Side chains for the surface of ScpB

The chemical problem at this site was that leucines and prolines lay intermingled with charged side chains, so a binder had to cover greasy patches without stranding a charge. The target was ScpB, a subunit of the SMC-Scp complex from Actinomycetes. Every structure and outcome here came from computer prediction, and none was measured.

Target: MHHDFGDVDEADPVLAGRELEAVLESILLVVDTPVDEETLASVTGIDRRTIATTLRAMASGFDERGSGFDLRYAADGWRFYTRNEHAPYVERLLLDGARSKLTRAALETLAVVAYRQPLTRARVSAVRGVNVDGVMRTLLARGLIAEAGTDPETNATTYVTTEMFLERLGLASLADLPPLAPLLPDVDLIDDISEGLEDEPRFAKLNNRGGAARGTGGAIGTGPRQTDMDVDE

Starting binder, 81 residues: MNVFLRLFLKQMNKKTGKDFDPDDFNPSDPEDRKVYRKFVLFILDFLFQYGGDIGPASFDEDDEELQELFEDEFEKFFRRR

Predicted structure:
Amino acid sequence: MHHDFGDVDEADPVLAGRELEAVLESILLVVDTPVDEETLASVTGIDRRTIATTLRAMASGFDERGSGFDLRYAADGWRFYTRNEHAPYVERLLLDGARSKLTRAALETLAVVAYRQPLTRARVSAVRGVNVDGVMRTLLARGLIAEAGTDPETNATTYVTTEMFLERLGLASLADLPPLAPLLPDVDLIDDISEGLEDEPRFAKLNNRGGAARGTGGAIGTGPRQTDMDVDE
Amino acid sequence: MNVFLRLFLKQMNKKTGKDFDPDDFNPSDPEDRKVYRKFVLFILDFLFQYGGDIGPASFDEDDEELQELFEDEFEKFFRRR
């Protein structure tokens, strides 16, 4: 039993109004992922409907006063976002040049996993037509893909995209990716995506071997992504 | 995602001189499918750079800053300078 004479106060009154808003702001400030209303209700002791009403009022208030905070419901929860008009400033601070970019090889590999998951490394390599060991290791290290299980026929590890992948793209779910519904039975859209890039000479900086080797060093060319000298290859 | 496809087709029409119409666009059609393949990879790259910080649900097709950013990234993705 914990008992202090100085702690008998009303530190536990039902949160309301501006104080509830301040508490919600504090929680939202420190979370890395969207927080659902049920969790916010549990943490605050306030019913879910009041939480939702309060958050919507807060979001409207941020919009009306032109705040840099964009409070939104996405990915089954609430989170602060920046506003599109401020992106250039935020980008300069957070992305600092090419550090946030993927190599073309990593992007293509990530796309294969995103659309064909769960799948094995061998299947990713078959779709890409190249060895993907280094790129897969990089995607794993960045937390964009993860091991999900084993293929029952081969016992090889299968891979899927992660929650961090969705958060990085700003998507609520995999269903928000451009749909594959128009696929033809004979052609895998993922294969077609890779071939489409190779048909454009303008991608020579990353895939100067549309049949030809990418020069020495793994990333090269006079391409549009010159600041993207990737360390992950 | 419809906003991004419309912006993408606008840029593709400018680049190629074609007239893909967003309202008639059908990825099951062979010509439109070629363009759709390019869109899919481009938009993944674009969202990987900007989606998490901006919140794609907030994108407005008429936003001049979004249009400029999209155009700049389109040029980088499909063309050397």

The binder's second helix made most of the contacts. Each candidate was built from, and compared with, the best design so far.

1. Introducing Asp63→Thr left the predicted affinity about unchanged. Neither residue had a steady target contact from this loop, so the charge seemed dispensable. The pose shifted, and the binder's Pro56 left the target's Gly170.

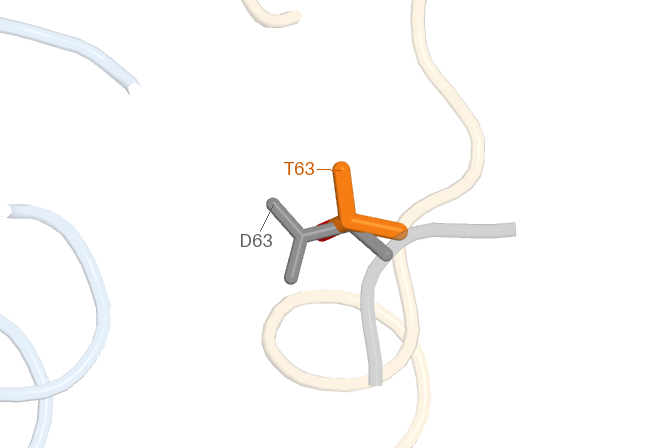
Asp63→Thr, with no target residue near enough to draw; close-ups show old side chains in gray, new ones in orange and target residues in blue. Each close-up shows one of several predicted models, with close polar atoms joined by dashes; the description keeps to bonds found in a majority of the models.

2. The Arg79→Leu variant was expected to bind on par with the best design so far. Arginine in this loop had no lasting contact, and leucine only grazed the target's Arg202.

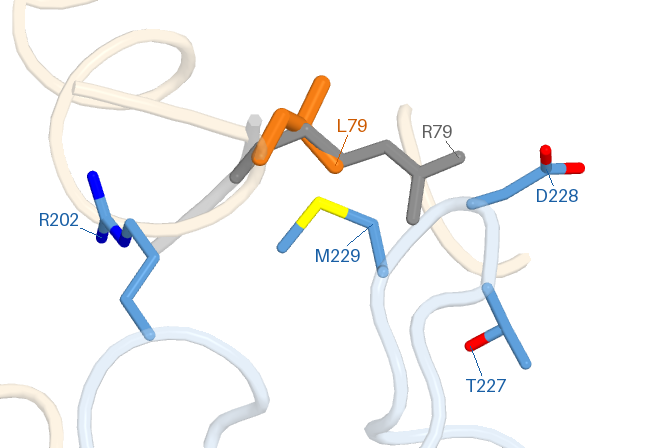
Arg79→Leu with the target's Arg202, Thr227, Asp228 and Met229.

3. The predicted effect of Phe39→Val, Gln49→Arg and Tyr50→Pro on binding was strongly unfavorable. These second-helix residues had, respectively, rested on the target's Pro178, rested on Lys101 and brushed Glu91. The variant could not be placed reliably. Proline, lacking a backbone NH, may have disrupted the helix, but no swap was tested alone.

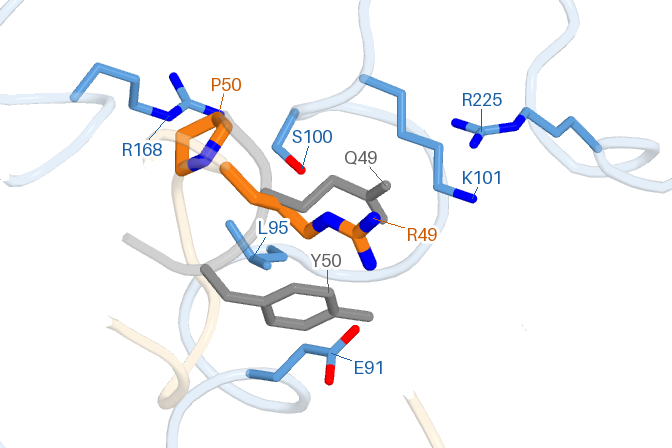
Gln49→Arg and Tyr50→Pro, overlaid on the earlier pose, with the target's Glu91, Lys101 and Arg168.

4. With Met1→Glu, Lys76→Pro and Phe78→Tyr, computed affinity fell steeply. Only Met1 had held a steady contact, with the target's Pro178, and the variant found no trustworthy pose. A charge beside that nonpolar ring, or a proline in the third helix, could have been responsible.

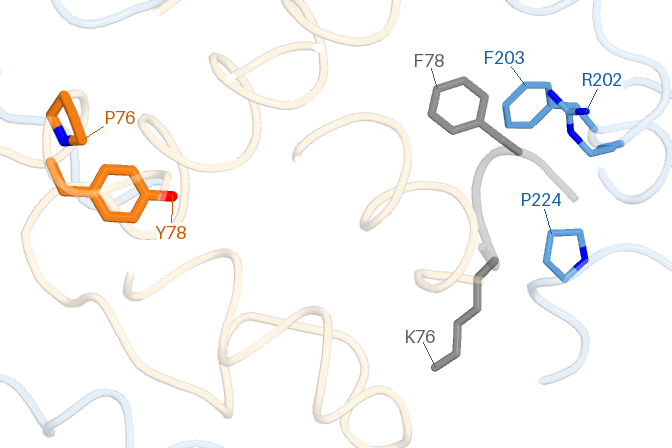
Lys76→Pro and Phe78→Tyr, overlaid on the earlier pose, with the target's Arg202, Phe203 and Pro224.

5. Introducing Lys38→Ala made little difference to predicted affinity. Alanine gave up the second helix's salt bridge to the target's Glu200 and gained nothing. The pair was apparently worth little, as is common when water competes for charges.

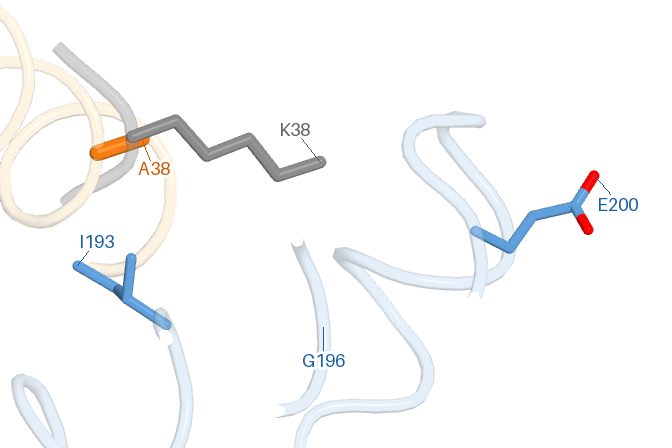
Lys38→Ala with the target's Ile193, Gly196 and Glu200.

6. The Met1→Leu variant was expected to bind about as well as the best design so far. Both residues lay against the target's Pro178, suggesting that either nonpolar side chain could serve at the binder's tip.

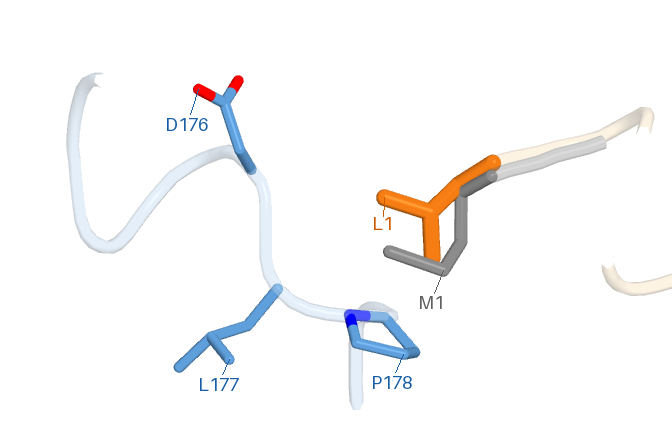
Met1→Leu with the target's Asp176, Leu177 and Pro178.

7. The modelled effect of Lys38→Glu on binding was neutral. In a shifted pose, the reversed charge exchanged the salt bridge to the target's Glu200 for one to Arg104. Position 38 had now accepted a positive, a neutral and a negative side chain.

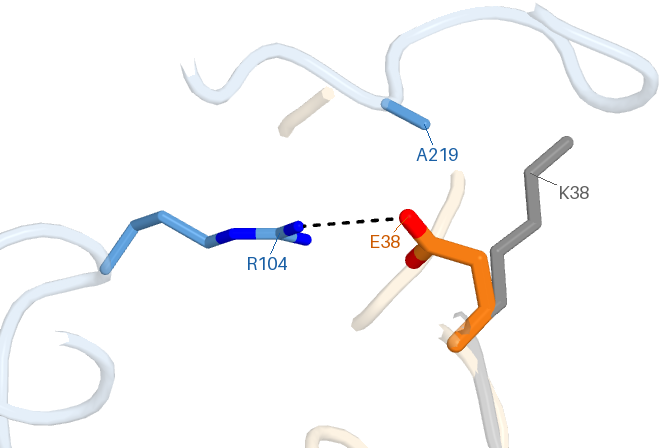
Lys38→Glu, with the old binder overlaid on the new pose, and the target's Arg104 and Ala219.

8. With Arg37→Met and Arg79→Pro, predicted affinity rose. On the second helix, Arg37 had formed a salt bridge with the target's Asp192; methionine still touched that residue and also reached Leu180 and Ile193, a patch plausibly suited to a flexible, nonpolar chain. Pro79 settled against the target's Arg202, where arginine had held nothing. The binder's Tyr36 also gained Leu180, and its Lys38 gained Gly196. The credit could not be divided, and both swaps were carried forward.

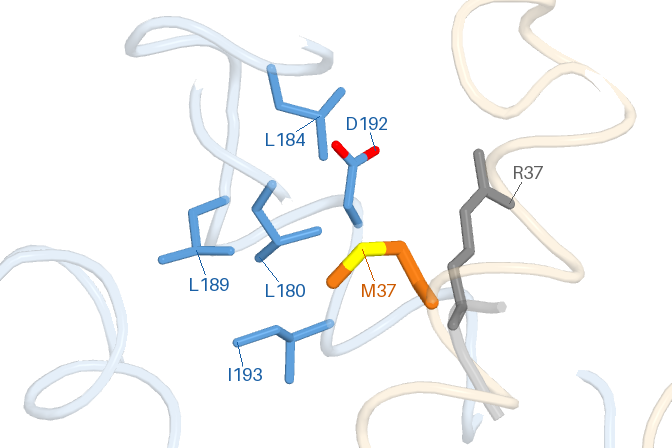
Arg37→Met with the target's Leu180, Leu184, Leu189, Asp192 and Ile193.

9. Introducing Leu47→Ile and Pro56→Ala sharply decreased the predicted affinity. Leu47 had sat on the target's Leu169, and Pro56, in the following loop, on Gly170 and Leu171. No dependable pose emerged. Isoleucine branches closer to the backbone and alanine lacks proline's rigid ring, so either might have spoiled the fit.

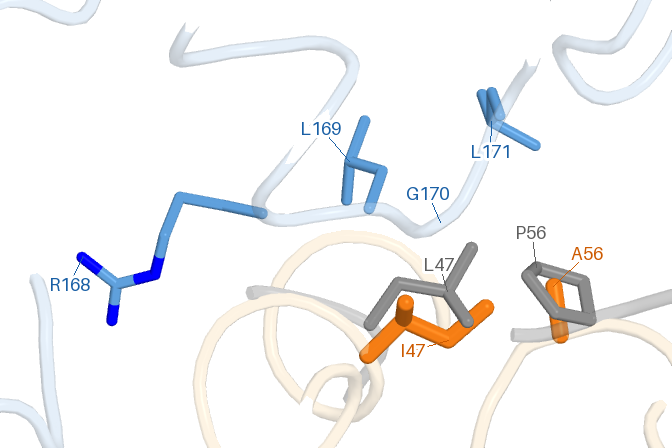
Leu47→Ile and Pro56→Ala with the target's Arg168, Leu169, Gly170 and Leu171.

10. The Lys34→Glu variant was expected to match the best design so far in binding. This second-helix lysine had only skimmed the target's Gly196, and glutamate found no steady partner. The binder's Phe48 picked up Ser100 while its Lys38 lost Gly196, to no net effect.

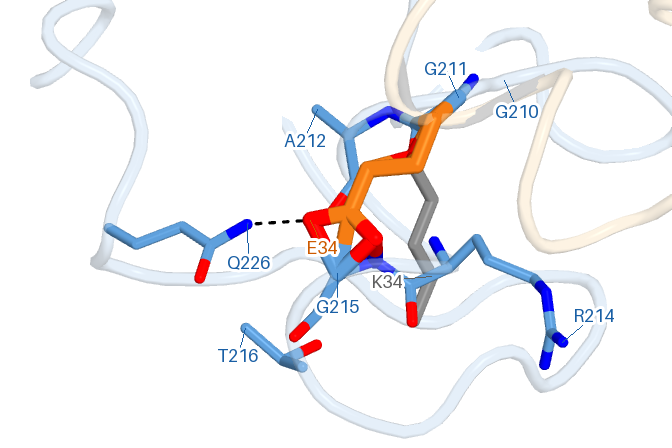
Lys34→Glu, with the old binder overlaid on the new pose, and target residues including Arg214, Thr216 and Gln226.

11. The predicted effect of Phe48→Tyr on binding was favorable. On the second helix, phenylalanine had nestled among the target's Leu102, Leu144, Arg168 and Leu169, with a backbone hydrogen bond to Arg168. Tyrosine kept all of this and added a hydrogen bond to Arg142. Its hydroxyl probably explained the gain, satisfying a polar neighbor while the ring still covered the leucines. The swap was kept.

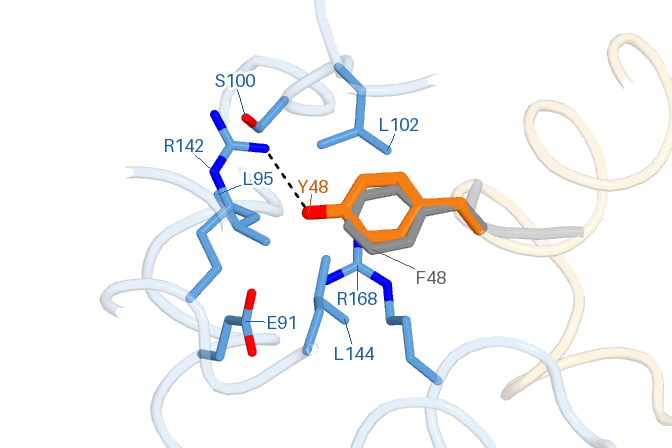
Phe48→Tyr with the target's Leu102, Arg142, Leu144 and Arg168.

12. With Met37→Ser, Ser58→Gln and Phe77→Leu, computed affinity went down. Serine merely grazed the target's Leu189 and Asp192, giving up methionine's hold on Leu180 and Ile193. On the third helix, Leu77 retained the contacts with the target's Arg104 but lost Leu107 and Leu197. Loop position 58 had no steady partner either way. Reduced hydrophobic coverage at two places was the likely cost.

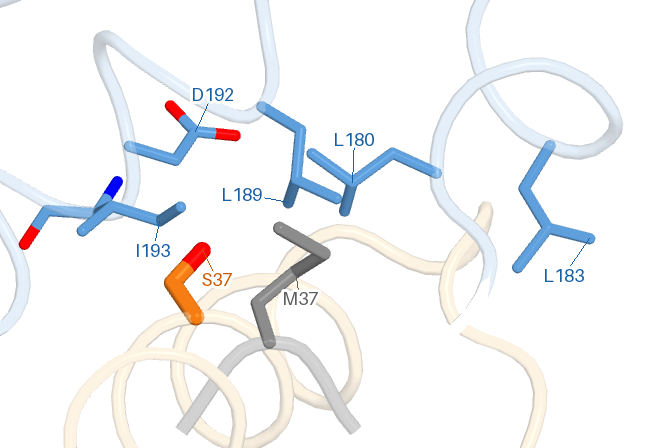
Met37→Ser with the target's Leu180, Leu189, Asp192 and Ile193.

13. Introducing Arg33→Glu and Gly51→Leu into the second helix greatly decreased the predicted affinity. Arg33 had leaned on the target's Leu184 and formed a salt bridge with Asp192; glutamate lost both and only brushed Ile220. Leu51, like glycine, lightly touched the target's Arg168 to Gly170, now adding Tyr81. The binder's Asp53 gained backbone hydrogen bonds to Thr82. Charge repulsion at 33 or crowding at 51 may have outweighed that gain.

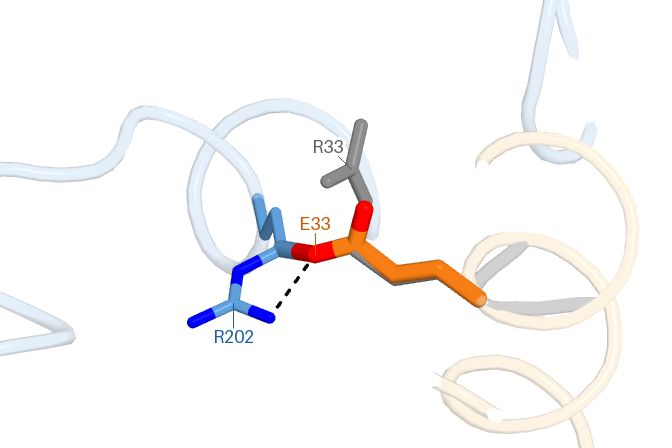
Arg33→Glu, with the old binder overlaid on the new pose, and the target's Arg202.

14. The variant with Leu5→Tyr, Pro27→Tyr and Gly52→Glu was expected to bind more strongly than the best design so far. Position 5, in the first helix, had no steady contact before or after. In a loop, Tyr27 covered the target's Leu183 and Leu184, where proline had reached only Leu183. On the second helix, Glu52 kept glycine's backbone hydrogen bond to the target's Arg168 and also lay against that residue. The binder's Met37 gained Leu189, while its Glu73 lost a salt bridge to Lys101. Broader packing plausibly helped, though no swap was isolated, and all three were retained.

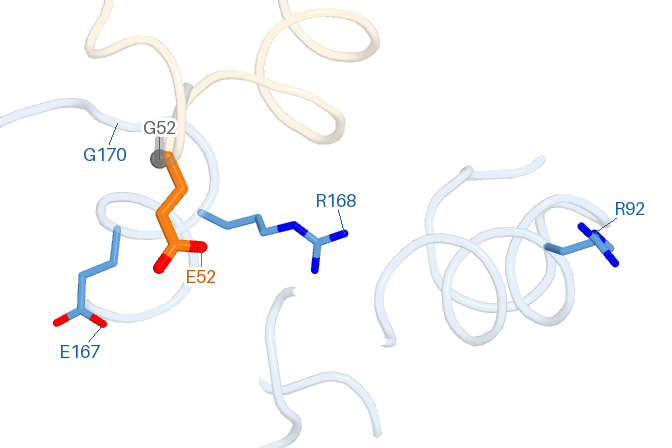
Gly52→Glu with the target's Arg92, Glu167, Arg168 and Gly170.

15. The modelled effect of Leu41→Asn, Asp45→Gln and Phe77→Tyr on binding was severely unfavorable. From the second helix, Leu41 had contacted the target's Leu107, Glu108, Ile193 and Leu197; asparagine held none of them. Gln45 stayed on Leu107 as aspartate had. Tyr77 exchanged Leu107, Leu197 and Phe203 for Arg104, and several contacts elsewhere fell away. Polar groups probably suited this hydrophobic cluster poorly.

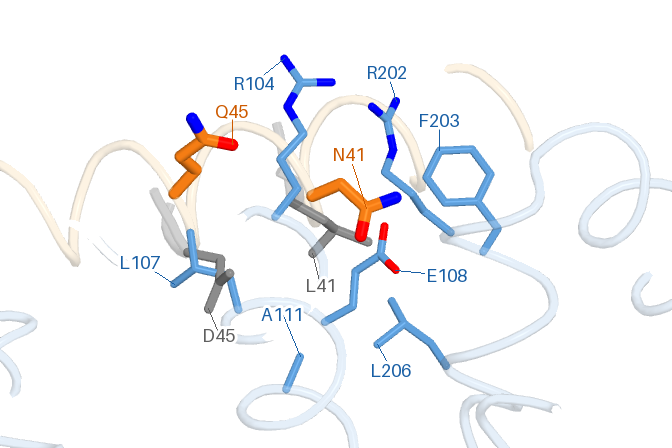
Leu41→Asn and Asp45→Gln with the target's Arg104, Leu107, Glu108 and Ala111.

16. With Gln49→His, predicted affinity stayed level. Glutamine had just brushed the target's Lys101, and histidine instead made a backbone hydrogen bond to Arg99, which brought no evident benefit.

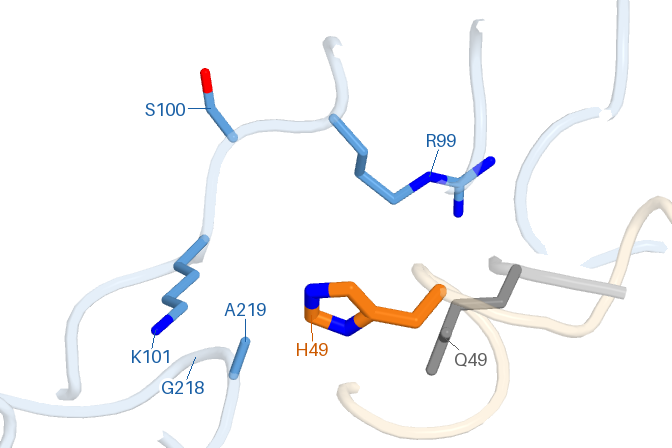
Gln49→His with the target's Arg99, Ser100 and Lys101.

The best design overall was candidate 14, carrying Leu5→Tyr, Pro27→Tyr, Arg37→Met, Phe48→Tyr, Gly52→Glu and Arg79→Pro. It was predicted to bind far better than the start, with a confidently modelled interface.

Final binder: MNVFYRLFLKQMNKKTGKDFDPDDFNYSDPEDRKVYMKFVLFILDFLYQYGEDIGPASFDEDDEELQELFEDEFEKFFPRR

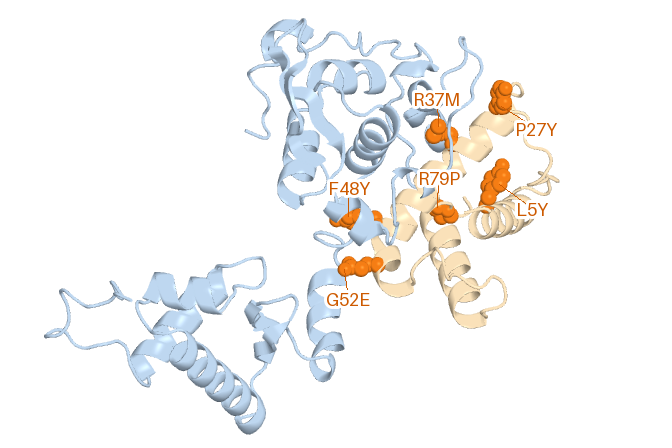
The final complex, with the target pale blue, the binder pale orange and side chains that differ from the start as orange spheres.

The predictions favored a largely nonpolar face on the binder's second helix: Met37 against the target's Leu189 and Ile193, Phe39, Val40 and Ile43 around Pro178, Leu41 on Leu107 and Leu197, Leu44 on Ala111, and Leu47 on Leu169. The clearest single preference was tyrosine at 48, covering leucines while hydrogen bonding to the target's Arg142. Around this face, the favored design placed Tyr27, Arg33, Glu52, Pro56, Phe77 and Pro79 against the target, though their evidence came from combined swaps. Charge at binder positions 34, 38 and 63 mattered little. With the same caution about combined swaps, the predictions argued against small or polar residues at 37 and 41, replacing Phe77, disturbing Leu47 together with Pro56, pairing an acid at 33 with bulk at 51, and putting proline inside a helix.